Mutational analysis of an antibody Fv against a CooT family protein

The target, a CooT family nickel-binding protein from a Thermoproteota archaeon, had the sequence MCEFTVILSEDGQEDKVAEDIVRTTYQNGELVLMDILGDRISVGGALITEVNVDSEVLRILRDEILRSFIKFLETYEKCKESGVYDDELKKAWEVVKSTGDSLIKELALGKNK

The starting antibody Fv had the sequence VH: EVQLVESGGGLVQPGGSLRLSCAASGFTLSDYAMSWVRQAPGKGLEWVATIYSPRGQTYYLDSVKGRFTISRDSSKNTLYLQMNSLRAEDTAVYYCAPLTQSPEDYWGQGTLVTVSS VL: DIQMTQSPSSLSASVGDRVTITCKASQNIGLRLAWYQQKPGKAPKTLIYLAKFPPTGVPSRFSGSGSGTDFTLTISSLQPEDFATYFCLQTYQRPLTFGQGTKVEIK

The site consisted mainly of strands, with the heavy chain facing the target's L37–S42 stretch and the light chain covering I41–V43, E10, D15, V17, E30 and R62. Binder residues carry the prefix H: (heavy) or L: (light), target residues carry none, and numbering is sequential along each chain. All structures and binding effects described here were computed, not measured. Each candidate was made from, and compared with, the best design so far, called the parent sequence.

1. The first candidate combined H:Y32->H, H:A33->T and H:S102->R. The tyrosine had rested against R40, while the alanine grazed G38 and D39 and the serine grazed S42. Predicted binding was essentially unchanged, and the parent sequence was kept. Hydrogen bonds formed from H:H32 to R40, H:T33 to D39, and H:R102 to Q27 and S42. Repulsion between H:R102 and R40, and a lost backbone bond from H:S53 to L37, may have offset them.

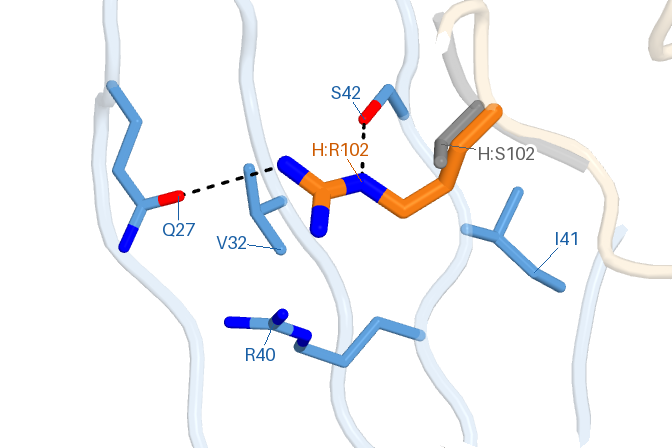
H:S102->R near Q27, R40 and S42, with the old side chain gray, the new one orange and target residues blue. Each close-up shows one of several predicted models, with close polar atoms joined by dashes; only those that persist from model to model count as bonds in the text.

2. H:P54->V replaced a CDR-H2 proline that only brushed L37. Predicted binding was stronger, and this became the parent sequence. The valine packed against L37 and G38 and made a backbone hydrogen bond with L37, although H:S53 lost one with G38. Proline lacks an amide hydrogen and restricts the backbone, so removing it probably helped the loop pair with the target.

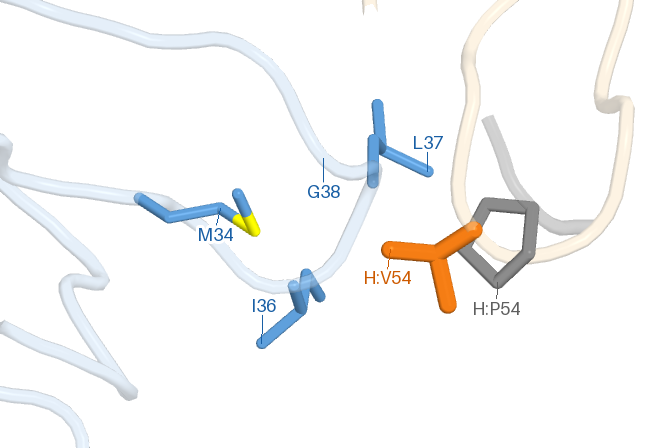
H:P54->V beside I36, L37 and G38.

3. H:T100->V altered a CDR-H3 residue in marginal contact with D39 and R40. The mutation was predicted to be harmless but was not retained. The valine leaned on R40 and H:S102 settled against S42, apparently to little effect.

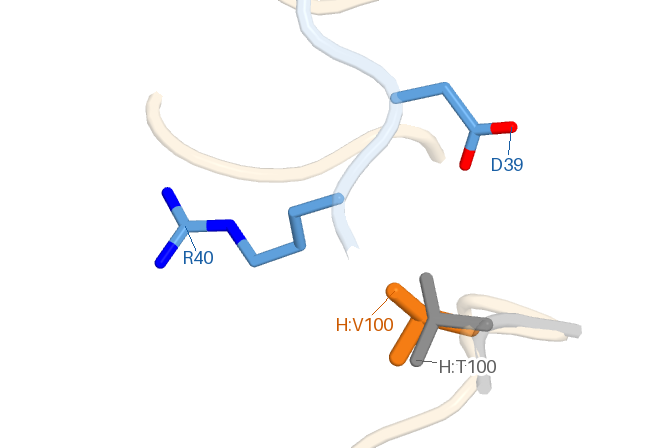
H:T100->V beside D39 and R40.

4. H:P103->L, L:L50->N and L:F53->H changed residues lying against E30, I41 and R62, respectively. The candidate underperformed in silico and was discarded. H:L103 still met E30, L:N50 bonded to the backbone of S42, and L:H53 bonded to E10 while staying against R62. These polar gains may not have repaid the lost hydrophobic cover on I41 and the lost contact between H:V54 and G38.

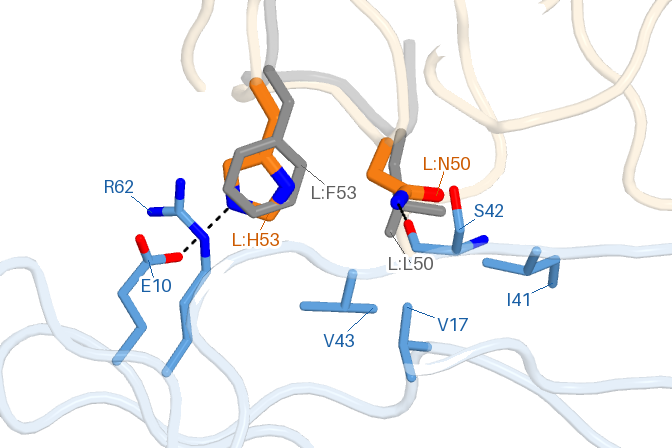
L:F53->H and L:L50->N near E10, I41, S42 and R62.

5. H:S102->Y was combined with L:L31->G and L:Y92->M. The serine had skimmed S42, the leucine had packed against D15 and V17, and the tyrosine had hydrogen-bonded to E19. Predicted binding was far weaker. H:Y102 reached V32, R40 and S42, and L:G31 made a backbone bond with K16. However, the leucine's packing, the E19 bond and the L:K52 salt bridge to E10 all disappeared, plausibly outweighing the gains.

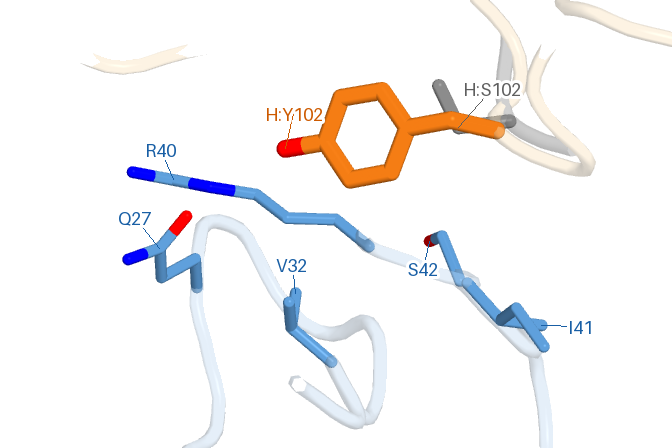
H:S102->Y near V32, R40 and S42.

6. The next mutations were H:Q101->Y, L:R32->W and L:F53->G. The glutamine and arginine had both touched I41, the former also pairing with the S42 backbone and the latter with the charge of D39; the phenylalanine had lain against R62. The candidate was predicted to bind far worse, and could not be placed reliably on the target. Two large rings may have crowded I41, but no new contacts could be assigned.

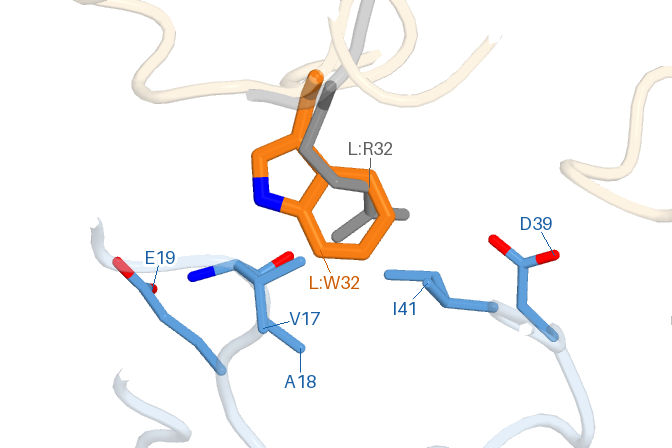
L:R32->W near V17, D39 and I41, overlaid on the parent sequence's pose.

7. H:Y52->W and H:V54->T, at positions covering L37–D39, accompanied H:S102->Y at the fringe of S42. This set was predicted to be very harmful, and its binding geometry was uncertain. H:Y102 had now appeared in two large losses, though never alone, and disruption around L37 was also a possible cause.

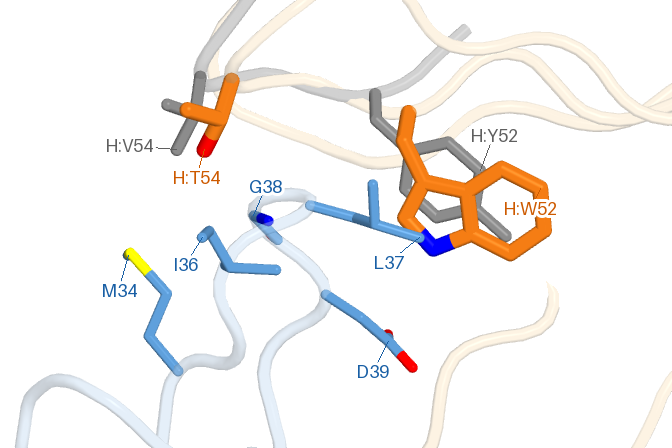
H:V54->T and H:Y52->W near L37, G38 and D39.

8. H:A33->P and H:T100->S changed residues in light contact with G38–R40, while L:L31->E replaced the leucine on D15 and V17. Predicted binding was much weaker, with no dependable model of the complex. The glutamate might have repelled D15, or the proline distorted CDR-H1.

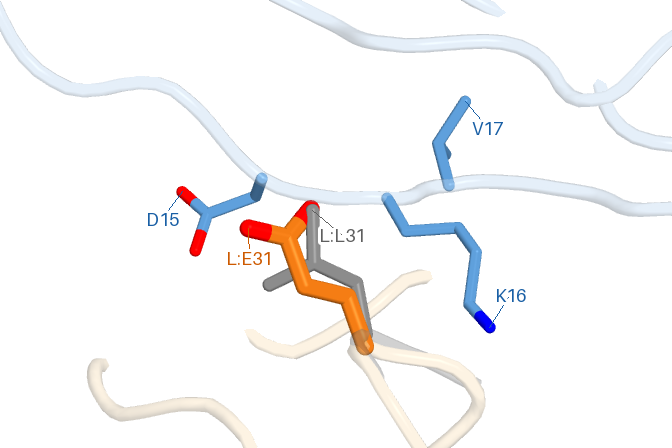
L:L31->E near D15, K16 and V17, overlaid on the parent sequence's pose.

9. H:S53->T added a methyl group to a serine hydrogen-bonded to the backbones of L37 and G38. It proved neutral in silico, so the parent sequence stood. The L37 bond survived, whereas the G38 bond, the packing of H:V54 on G38 and the L:R32 salt bridge to D39 did not, suggesting that these were dispensable here.

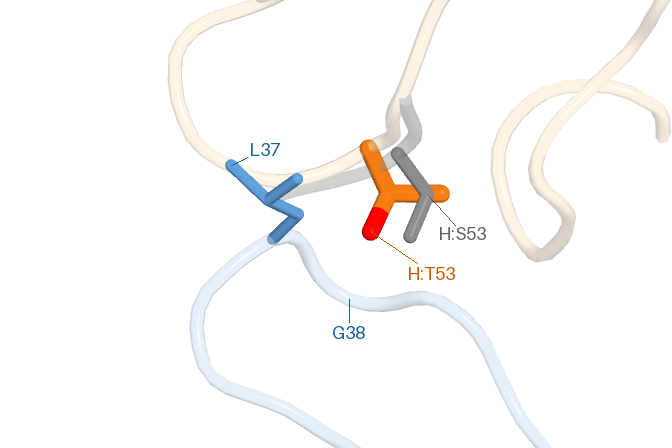
H:S53->T beside L37 and G38.

10. H:A33->K lengthened a side chain that scarcely reached G38 and D39. Predicted binding stayed level, and the mutation was set aside. The lysine formed a salt bridge with D39, which also gained a hydrogen bond from H:T100, but L:S67 lost its bond to D15. The cost of desolvating the charges may have absorbed any benefit.

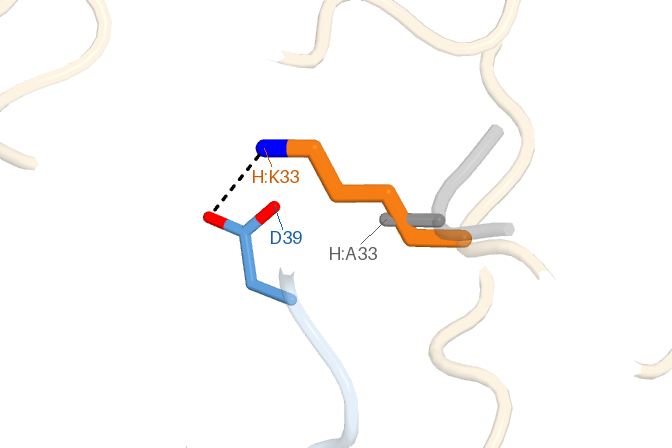
H:A33->K beside D39.

11. H:Q101->A shortened the residue that packed against I41 and paired with the S42 backbone. This was predicted to be harmful and was rejected. Alanine preserved both interactions, so the contacts did not explain the loss; the longer side chain perhaps buried more surface or supported the loop.

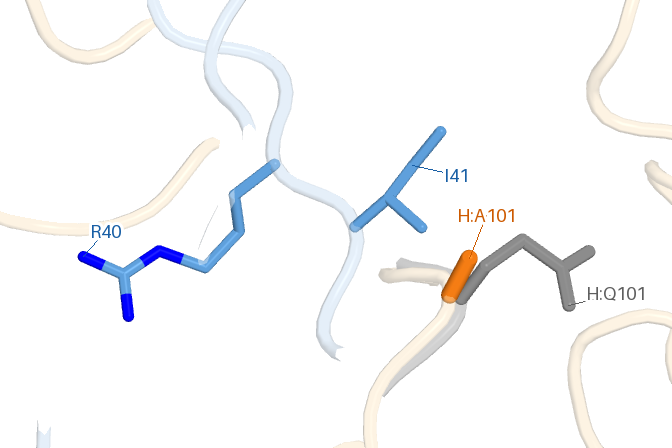
H:Q101->A beside R40 and I41.

12. H:D31->E, H:S53->T and L:G30->W were introduced together. The aspartate had bonded to R40 through its backbone, the serine had bonded to L37 and G38, and the glycine had hardly reached K16. The candidate outperformed the parent sequence in silico and replaced it. H:E31 kept the R40 bond, H:T53 behaved as in candidate 9, and L:W30 packed against K16. The tryptophan was the likeliest contributor, since an indole can cover a lysine's aliphatic stem, but it was not tested alone.

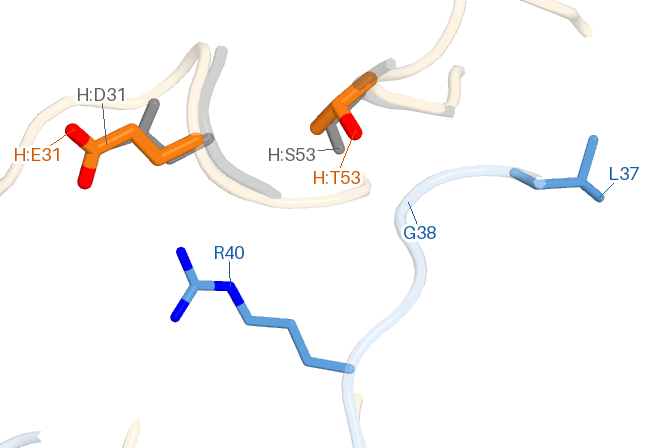
H:S53->T and H:D31->E near L37, G38 and R40.

13. H:Q101->G, L:F53->S and L:R94->V reduced residues that met I41 and S42, lay against V43 and R62, and grazed L37, respectively. Predicted binding was far weaker. H:G101 and L:V94 held no stable contact, and L:S53 offered only a hydrogen bond to R62. New salt bridges to D39 and R40 elsewhere apparently could not replace the lost hold on I41–V43.

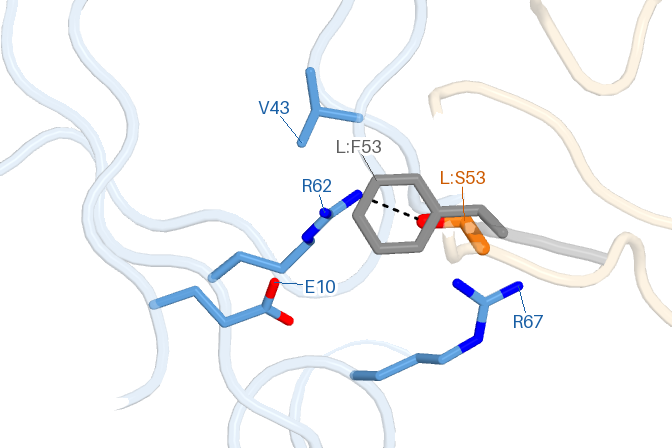
L:F53->S near V43, R62 and R67.

14. H:Y59->M and L:R94->S changed two residues at the margin of L37, while L:F53->Y added a hydroxyl to the ring on V43 and R62. The set was predicted to be harmless, but was not adopted. H:M59 and L:S94 made no lasting contact, while L:Y53 stayed against R62 and bonded to E10. Keeping a large aromatic ring probably made the exchange tolerable.

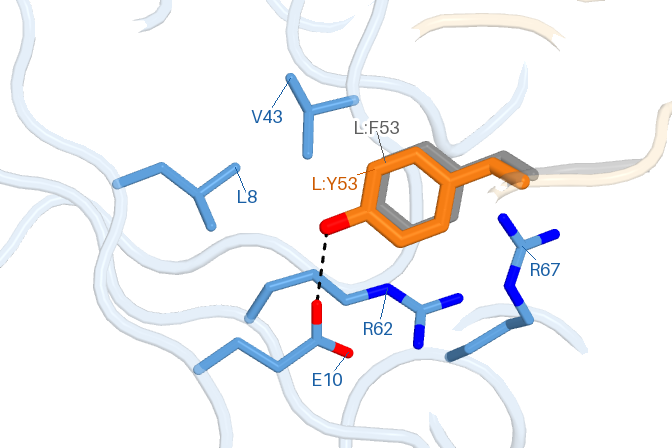
L:F53->Y near E10, V43 and R62.

15. L:R32->I replaced an arginine packed against I41. The candidate was predicted to bind worse and was dropped. The isoleucine left I41 and only brushed V17, although H:T100 gained a bond to the R40 backbone. Arginine's reach, and perhaps its charge near D39, seemed to matter more than hydrophobicity.

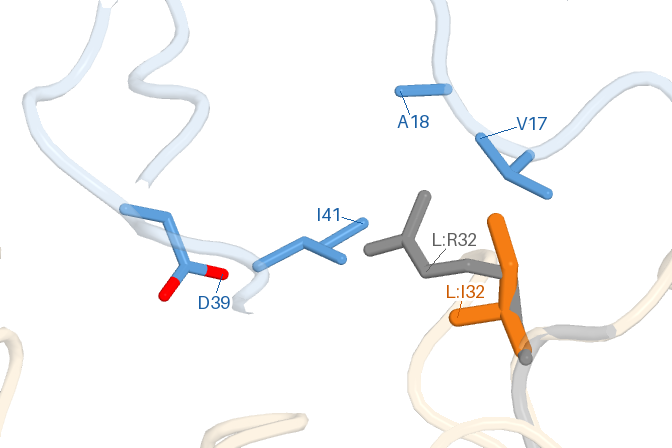
L:R32->I near V17, D39 and I41.

16. H:E31->D restored the original residue at a position whose backbone bonded to R40. Predicted binding barely moved, and the glutamate stayed. The bond persisted, as expected for a main-chain interaction. This further pointed to L:W30, alone or with H:T53, as the source of the gain in candidate 12.

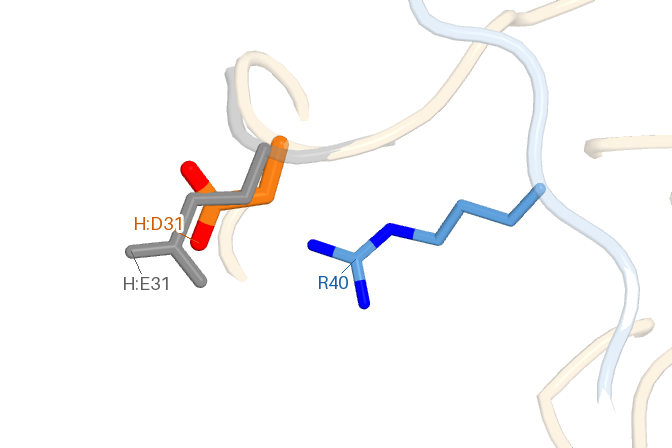
H:E31->D beside R40.

17. H:A33->K was combined with L:K52->R and L:Y92->K. The alanine and tyrosine had grazed D39 and E19, respectively, and the lysine had formed a salt bridge with E10. Predicted binding was stronger, giving a new parent sequence. H:K33 paired with D39, L:R52 bridged both E10 and D15, and L:K92 made no persistent contact. H:T100 also bonded to D39 and R40, and L:W30 extended onto A18. Because H:K33 alone had been neutral earlier, the broad guanidinium of L:R52 was a plausible contributor, though it was not isolated.

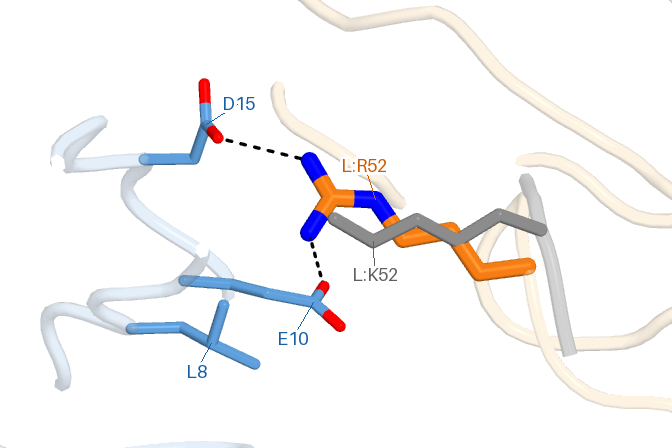
L:K52->R near L8, E10 and D15.

18. L:L31->F, L:Y49->F and L:F53->N altered the leucine on D15 and V17, the tyrosine bonded to E30, and the ring on V43 and R62. The candidate underperformed in silico and was not kept. L:F31 exchanged V17 for L8, L:F49 lacked the hydroxyl for E30, and L:N53 bonded to R62 and R67 but left V43. D15 also lost its links to L:R52 and L:S67, so several losses probably accumulated.

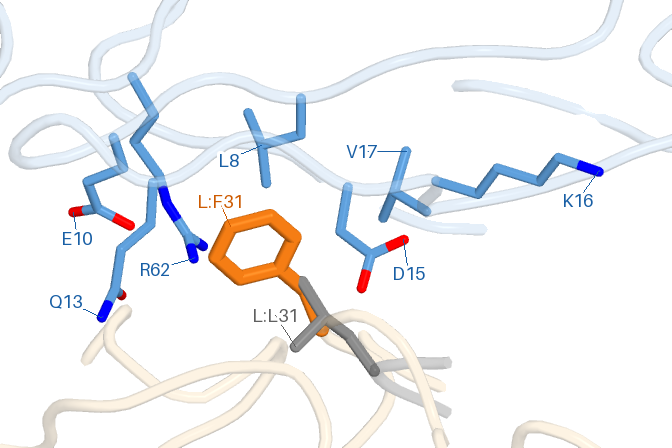
L:L31->F near L8, D15 and V17.

Candidate 17 was the best design overall, with a confidently modelled interface and far stronger predicted binding than the start. It carried H:D31->E, H:A33->K, H:S53->T, H:P54->V, L:G30->W, L:K52->R and L:Y92->K.

Its sequence was VH: EVQLVESGGGLVQPGGSLRLSCAASGFTLSEYKMSWVRQAPGKGLEWVATIYTVRGQTYYLDSVKGRFTISRDSSKNTLYLQMNSLRAEDTAVYYCAPLTQSPEDYWGQGTLVTVSS VL: DIQMTQSPSSLSASVGDRVTITCKASQNIWLRLAWYQQKPGKAPKTLIYLARFPPTGVPSRFSGSGSGTDFTLTISSLQPEDFATYFCLQTKQRPLTFGQGTKVEIK

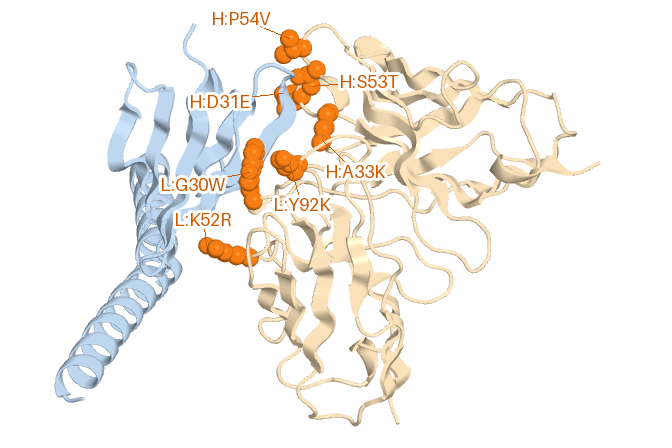
The final complex, with the target pale blue, the binder pale orange and side chains differing from the start as orange spheres.

The predictions favored a binder that paired with the target's backbone at L37 and S42 and packed against the neighbouring side chains. Single mutations supported valine over proline at H:54, and the long side chains of H:Q101 and L:R32 around I41. Combined mutations suggested, less directly, a tryptophan at L:30 over K16–E19, leucines at L:31 and L:50 on V17 and I41, and a large aromatic at L:53 against R62. The favored design also met the acidic E10, D15 and D39 with L:R52, H:K33 and L:R32, and E30 with the hydroxyl of L:Y49. The predictions argued against shortening H:101 or L:32 and, more tentatively, against tyrosine at H:102 or an acid facing D15. Extra hydrogen bonds alone were not enough, particularly when they came at the expense of packing on V17, I41 or V43.